Student: The target is the anti-anti-sigma factor from Lentzea xinjiangensis.

Target sequence: MPCLLELAESERMTLRGCDSTTASQRMLRVRSSRPEPTRTIVELIGEVDMSTTCDLAAQLHTHLEESRRLVIDMSKLRFLSASGLNVLVAASNDARERGVPLSLKGGDVVQHVFEVAGLRAYFDFVDG

Starting minibinder: SRAARLNRKVKDVSKGAIREMLRQMGSREDRIQNAKDFLKLQYKIAKDPEAKEEIRERARKIIKLLKEILKELQ

Folding the sequences together gives this model.
Amino acid sequence: MPCLLELAESERMTLRGCDSTTASQRMLRVRSSRPEPTRTIVELIGEVDMSTTCDLAAQLHTHLEESRRLVIDMSKLRFLSASGLNVLVAASNDARERGVPLSLKGGDVVQHVFEVAGLRAYFDFVDG
Amino acid sequence: SRAARLNRKVKDVSKGAIREMLRQMGSREDRIQNAKDFLKLQYKIAKDPEAKEEIRERARKIIKLLKEILKELQ
Repeated sequence: MPCLLELAESERMTLRGCDSTTASQRMLRVRSSRPEPTRTIVELIGEVDMSTTCDLAAQLHTHLEESRRLVIDMSKLRFLSASGLNVLVAASNDARERGVPLSLKGGDVVQHVFEVAGLRAYFDFVDG
Repeated sequence: SRAARLNRKVKDVSKGAIREMLRQMGSREDRIQNAKDFLKLQYKIAKDPEAKEEIRERARKIIKLLKEILKELQ
């Protein structure tokens, strides 16, 4: 249940005093790997919310500068806020300007969020 | 039947899905802020000339639903 506490953008939801309990784990971990010389995978683990979006945006920018092809893997992401979606849209625009192919990977839950938000077709989703 | 399926998706299922997604985001105040952020994003999509018309039309329908949900959240 901790992964469903809705803590991302809800600093105010943490009720001014409950936030420390909900932040007991690192809310977002970003791990990168390069399985091939021209392809970088950036794995997002945990929750993307207003408290983590600035760090995420900065890291995605760095990877877009350094990569010839980028995959953002959200298969282990437990939560994705509207602010996180905005970061992903901005990253897509940045990738387009740089000529870096960008793909998203996510499980059914994440893909459902994109479908509900009307963004499923706006991005290139991959299965593997 | 195709028109009926599309209408149901936009009106009942899609609104319920948006509401549930927002509910998972936290408090009523957080849901209000996320709904406003979704609305802002959908306006950007609806006006994006590089987006397919189907995507723009869906964005406009989602805008309508988000405005209704925002009124409910107050």

All structures and binding effects are predictions from scoring modelled interfaces, not measurements.

What does Met25Arg/Glu29Pro do to the binder?

Tutor: Met25, in helix 1, rests against target Phe79 and Ser81, while Glu29 has no stable contact. The variant is comparable by the score, so the parent sequence stays. The pose shifts and Arg25 forms salt bridges with target Glu47 and Asp49, perhaps offsetting the lost packing.

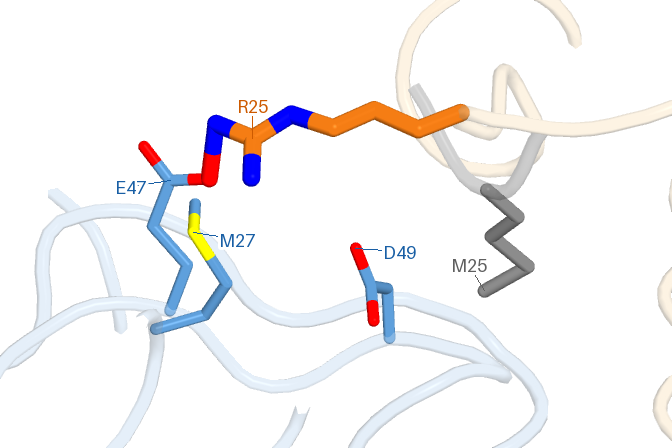
Met25Arg near target Met27, Glu47 and Asp49, with the old binder overlaid on the new pose (old side chain gray, new orange, target blue). In every panel, a dashed line is a polar contact in that particular model; the text goes by what most predictions agree on, which may be fewer bonds.

Student: What about Gln42Asp/Glu50Lys?

Tutor: Gln42, in helix 2, hydrogen-bonds to the backbone of target Ala117, and loop residue Glu50 grazes target Arg96. This variant is inferior by the score and is dropped. No reliable pose emerges. Aspartate may be unable to replace the amide's hydrogen bond, and lysine may repel Arg96.

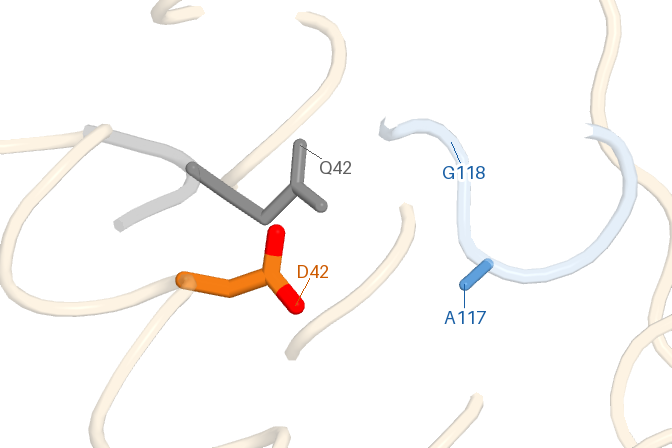
Gln42Asp beside target Ala117 and Gly118.

Student: And Ala3Glu/Arg31Gln?

Tutor: Neither Ala3 in helix 1 nor Arg31 in helix 2 steadily touches the target. The pair is superior by the score and becomes the parent sequence. The new residues also lack stable contacts, so the interface doesn't explain the gain.

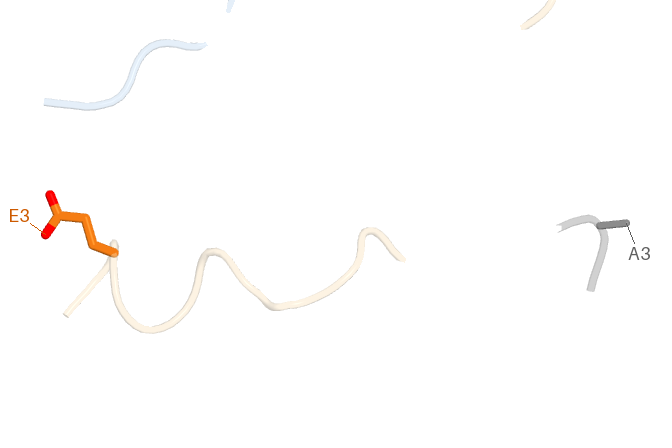
Ala3Glu, with the old binder overlaid on the new pose and no target residue nearby.

Student: How does Met21Gly/Arg58Asn fare?

Tutor: Met21, in helix 1, lies against target Val113 and Val116, and Arg58, in helix 3, against target Gly118. By the score the variant is far inferior, and is discarded. The binder cannot be placed confidently. Glycine removes a hydrophobic side chain and may weaken the helix, though either mutation could be responsible.

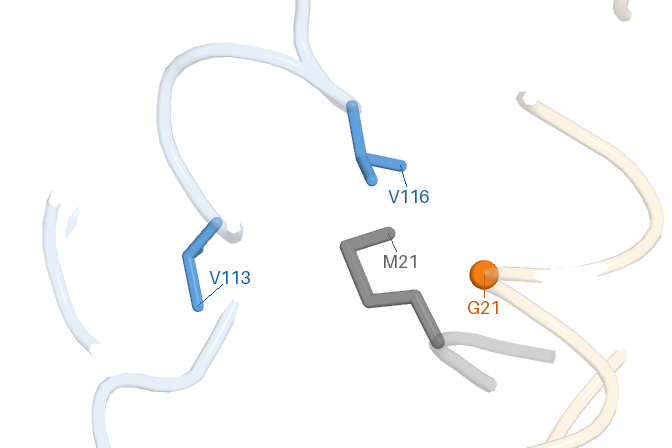
Met21Gly with target Val113 and Val116.

Student: What happens with Lys40Ala/Ile45Val?

Tutor: Both are in helix 2, where Lys40 has no steady partner and Ile45 meets target Leu119 and Tyr122. The variant is superior by the score, and both mutations carry forward. Val45 keeps those partners, and binder Ala51 now reaches Tyr122. The smaller side chain may let the loop settle closer, although Ala40 could also help by favoring the helix.

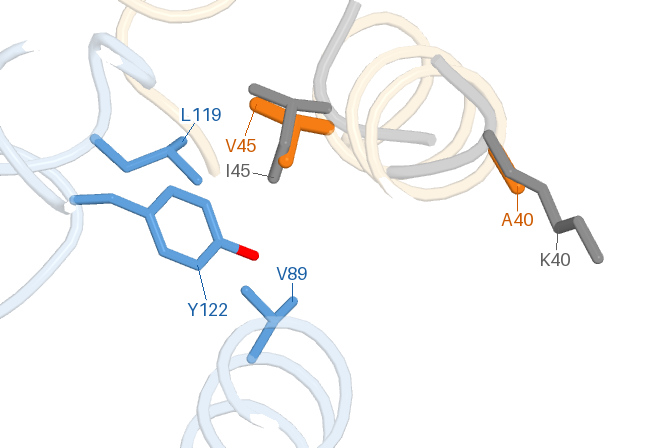
Lys40Ala/Ile45Val with target Val89, Leu119 and Tyr122.

Student: And Gln42Trp alone?

Tutor: Gln42 supplies the hydrogen bond to the target's Ala117 backbone. Tryptophan is far inferior by the score, so glutamine stays. There is no dependable pose, but the bulky ring probably cannot fit where the slender amide reaches the backbone.

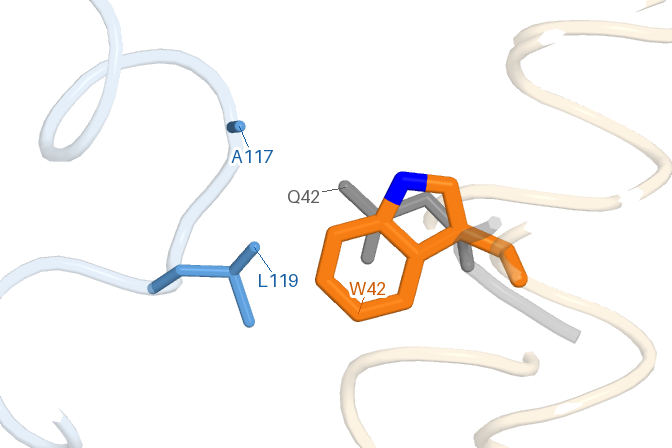
Gln42Trp near target Ala117 and Leu119.

Student: What does Leu6Gln/Ile62Val change?

Tutor: Leu6, in helix 1, has no lasting contact, while Ile62, in helix 3, brushes target Val116, Ala117 and Gly118. The score is about level, leaving the parent sequence unchanged. Val62 brushes only Ala117, suggesting that the extra carbon matters little at this edge.

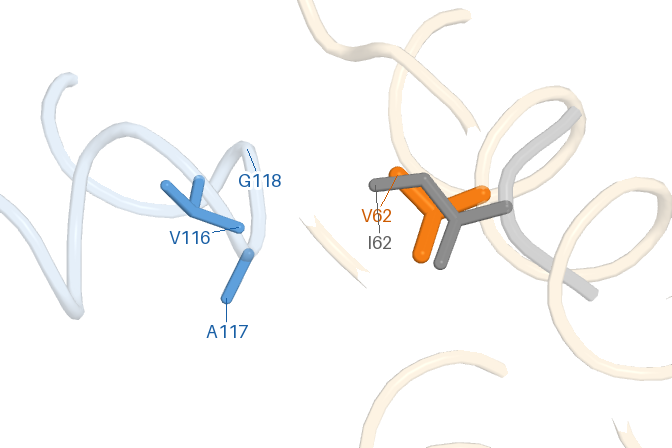
Ile62Val with target Val116, Ala117 and Gly118.

Student: How about Val45Ile/Ala51Leu?

Tutor: Val45 contacts target Leu119 and Tyr122, and Ala51, in the loop, shares Tyr122. The pair proves far inferior by the score and is set aside. It yields no trustworthy pose. Since earlier designs accommodated Ile45, crowding by Leu51, alone or with isoleucine, is the likelier cause.

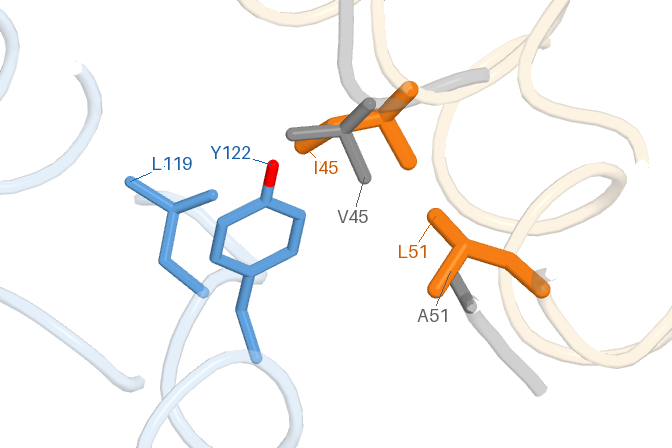
Val45Ile/Ala51Leu beside target Leu119 and Tyr122.

Student: And Gln42Asp/Glu50Lys/Arg58Gly?

Tutor: In the parent sequence, Gln42 bonds to the target's Ala117 backbone, Glu50 leans on target Arg96, and Arg58 covers target Gly118. This combination is far inferior by the score and is not kept. The pose moves: Asp42 only skims target Ala117, Gly118 and Leu119, while Lys50 and Gly58 hold no steady contact. Binder Ala17 loses target Val116, and binder Ala51 and Ile55 lose target Tyr122. Removing several supports together seems to unseat the binder.

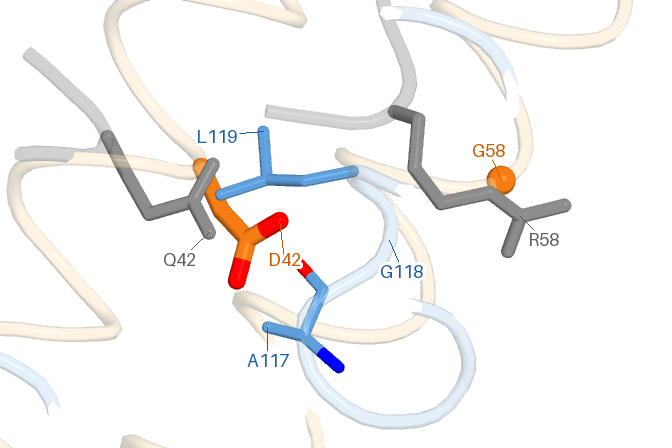
Gln42Asp and Arg58Gly with target Ala117, Gly118 and Leu119.

Student: What comes of Gln24Leu/Ile55Ala?

Tutor: Gln24, in helix 1, lightly touches target Phe79, and Ile55, in helix 3, sits against target Ala121 and Tyr122. The result is far inferior by the score, so the parent sequence stands. Leu24 remains marginal, Ala55 loses both partners, and binder Asp37 leaves target Ala82. Alanine is probably too short for position 55, though it is not tested alone.

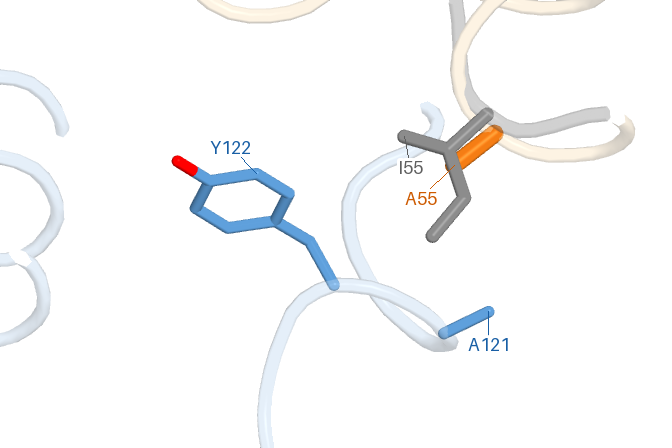
Ile55Ala near target Ala121 and Tyr122.

Student: And Met25Ile/Lys44Arg?

Tutor: Met25 rests on target Phe79, and Lys44, in helix 2, hydrogen-bonds to target Asn86. By the score this variant is far inferior, and it is dropped. Ile25 only grazes target Phe79 and Ser81, Arg44 trades the hydrogen bond for contact with target Val89 and Ala90, and binder Phe38 loses target Leu85. Isoleucine's shorter reach and the missing bond could both contribute.

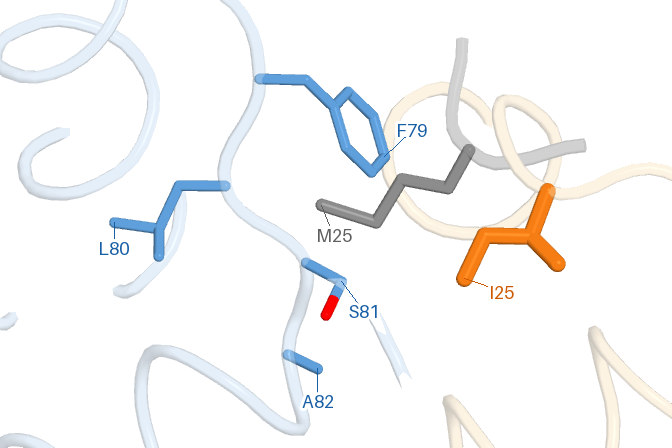
Met25Ile with target Phe79, Leu80, Ser81 and Ala82.

Student: What does Glu50Asn do?

Tutor: Glu50 lies against target Arg96. Asparagine is superior by the score and enters the parent sequence. It keeps that contact, while binder Asp48 loses a salt bridge to Arg96. The contacts don't account for the gain, but position 50 apparently needs no negative charge.

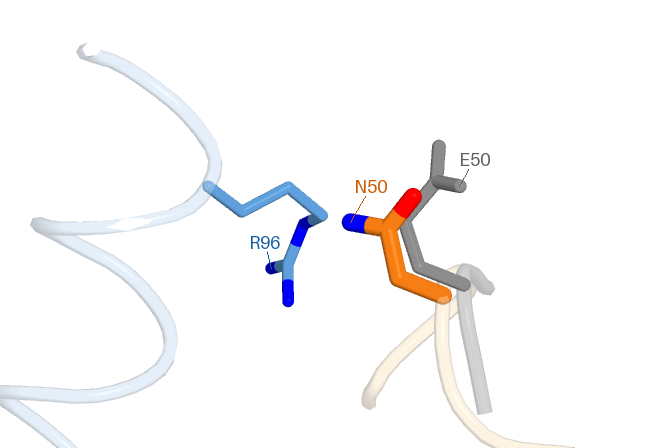
Glu50Asn beside target Arg96.

Student: How does Ile18Glu/Leu41Gln/Arg58Gln compare?

Tutor: Ile18, in helix 1, touches target Val116. Leu41, in helix 2, nestles among target Leu85, Asn86, Val89 and Leu119, and Arg58 meets target Gly118. The variant is far inferior by the score and is rejected. Its placement is uncertain, plausibly because burying polar groups against hydrophobic residues is costly, though no mutation is isolated.

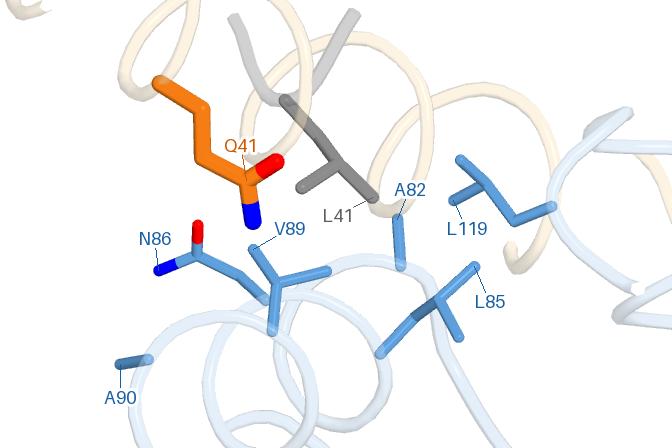
Leu41Gln overlaid on the earlier pose, with target Ala82, Leu85, Asn86, Val89, Ala90 and Leu119.

Student: And Ile18Leu/Ile55Val?

Tutor: Ile18 contacts target Val116, and Ile55 contacts target Ala121 and Tyr122. Superior by the score, this pair becomes the parent sequence. Both new residues keep those partners, although binder Asp37 loses target Ala82 and binder Leu41 loses target Leu119. The reshaped hydrophobic side chains may fit more comfortably, but the contacts show no clear cause.

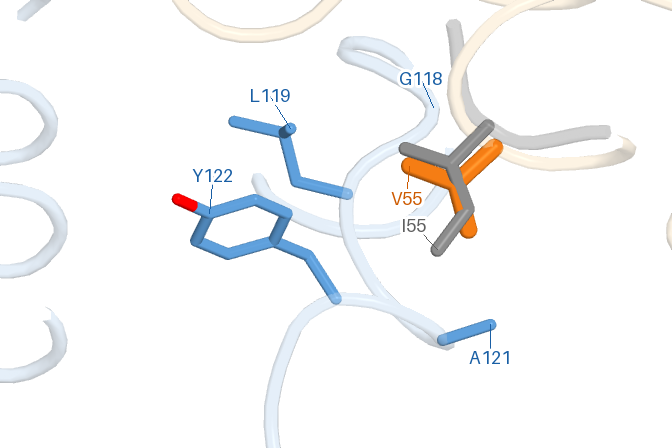
Ile55Val with target Gly118, Leu119, Ala121 and Tyr122.

Student: What about Asn34Glu/Asn50Glu?

Tutor: Asn34, in helix 2, touches target Ala82 and hydrogen-bonds to its backbone, while Asn50 meets target Arg96. The variant is roughly equal by the score and is not adopted. Glu34 preserves both interactions and adds target Ser81, and Glu50 stays on Arg96. Since asparagine was preferable at 50, opposing effects might cancel.

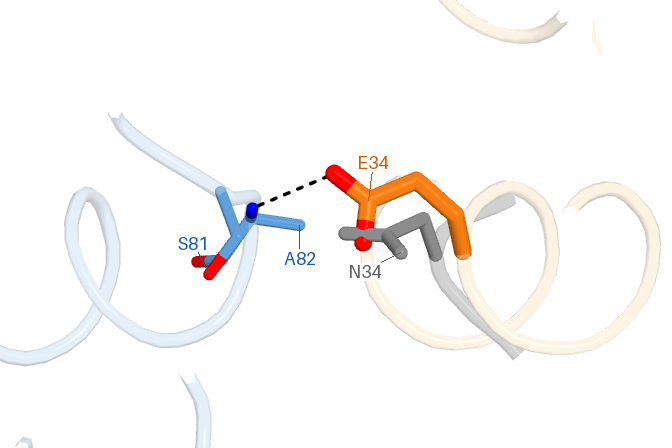
Asn34Glu near target Ser81 and Ala82.

Student: How does Lys11Phe/Leu18Ile/Val55Ile do?

Tutor: Lys11, in helix 1, has no stable partner. Leu18 touches target Val116, and Val55 touches target Ala121 and Tyr122. The variant is inferior by the score, so the parent sequence remains. The isoleucines keep these contacts, binder Leu41 regains target Leu119, and Phe11 finds no steady partner. This fits a preference for the Leu18 and Val55 pair, though Phe11 may carry its own cost.

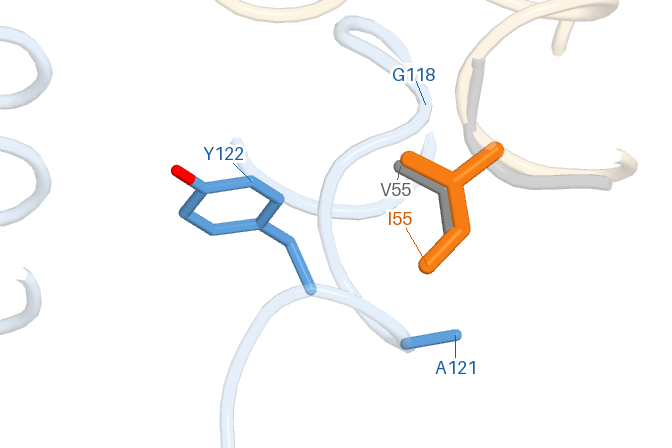
Val55Ile with target Gly118, Ala121 and Tyr122.

Student: And Asn7Ser/Lys9Ile/Phe38Leu?

Tutor: Asn7 and Lys9, in helix 1, lack consistent contacts, while Phe38, in helix 2, presses on target Ala82 and Leu85. The variant is superior by the score, and all three mutations are kept. Leu38 only skims target Ala82, Leu85 and Ala117, Ser7 and Ile9 make no stable contact, and binder Met25 gains target Ser81. Less bulk at 38 may help neighbors settle, but the helix 1 mutations could also matter.

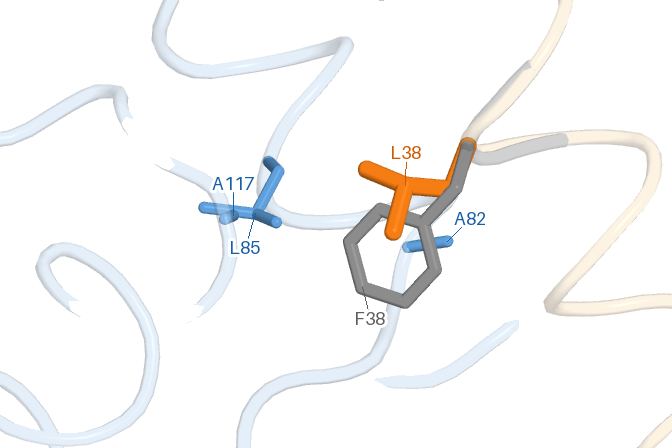
Phe38Leu beside target Ala82, Leu85 and Ala117.

Student: What happens with Met21Gln/Leu38Met/Gln42Asp?

Tutor: Met21 rests against target Val113 and Val116, Leu38 lightly brushes target Ala82, Leu85 and Ala117, and Gln42 hydrogen-bonds to the target's Ala117 backbone. By the score the variant is far inferior, so the parent sequence holds. No reliable pose is found. A polar amide on the valine patch and the loss of Gln42's hydrogen bond may both be costly, though neither can be separated from the change at 38.

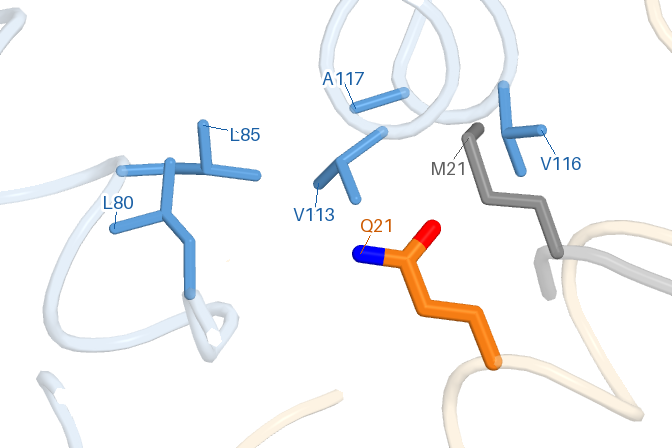
Met21Gln with target Leu80, Leu85, Val113, Val116 and Ala117.

Student: Which design is best overall?

Tutor: The variant that adds Asn7Ser/Lys9Ile/Phe38Leu, which is far superior to the start by the score and has a confident predicted interface. In all, it carries Ala3Glu/Asn7Ser/Lys9Ile/Ile18Leu/Arg31Gln/Phe38Leu/Lys40Ala/Ile45Val/Glu50Asn/Ile55Val.

Final sequence: SREARLSRIVKDVSKGALREMLRQMGSREDQIQNAKDLLALQYKVAKDPNAKEEVRERARKIIKLLKEILKELQ

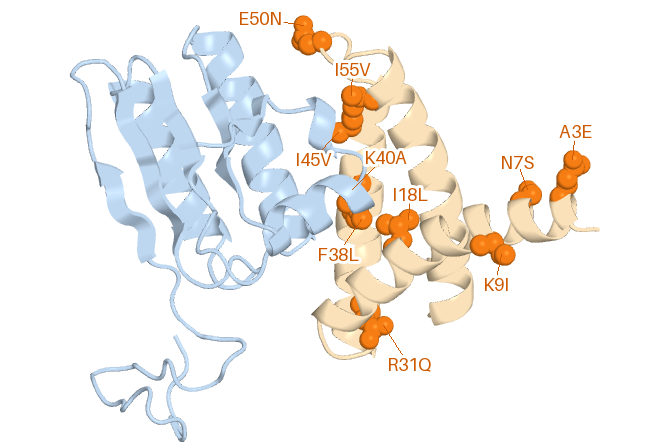
The final complex, with the target pale blue, the binder pale orange and side chains that differ from the start as orange spheres.

Student: What does this target want from a binder?

Tutor: The predictions favor hydrophobic side chains of carefully matched size. On helix 1, Ala17, Leu18 and Met21 cover the target's Val113 and Val116 patch, and Met25 reaches target Phe79. Binder Leu41 meets target Leu85 and Val89, while the compact Val45, Ala51 and Val55 gather around target Tyr122.

They also favor keeping the polar contacts, most clearly binder Gln42's hydrogen bond to the target's Ala117 backbone. Binder Asn34, Lys44 and Asp48 bond to target Ala82, Asn86 and Tyr122 respectively, with neutral Asn50 against target Arg96 and the long Arg58 over target Gly118.

Tryptophan at 42 is disfavored on its own. Combined mutations argue, less certainly, against aspartate at 42, polar residues at 18, 21 or 41, glycine at 21, bulk at 51, alanine at 55 and shortening Arg58.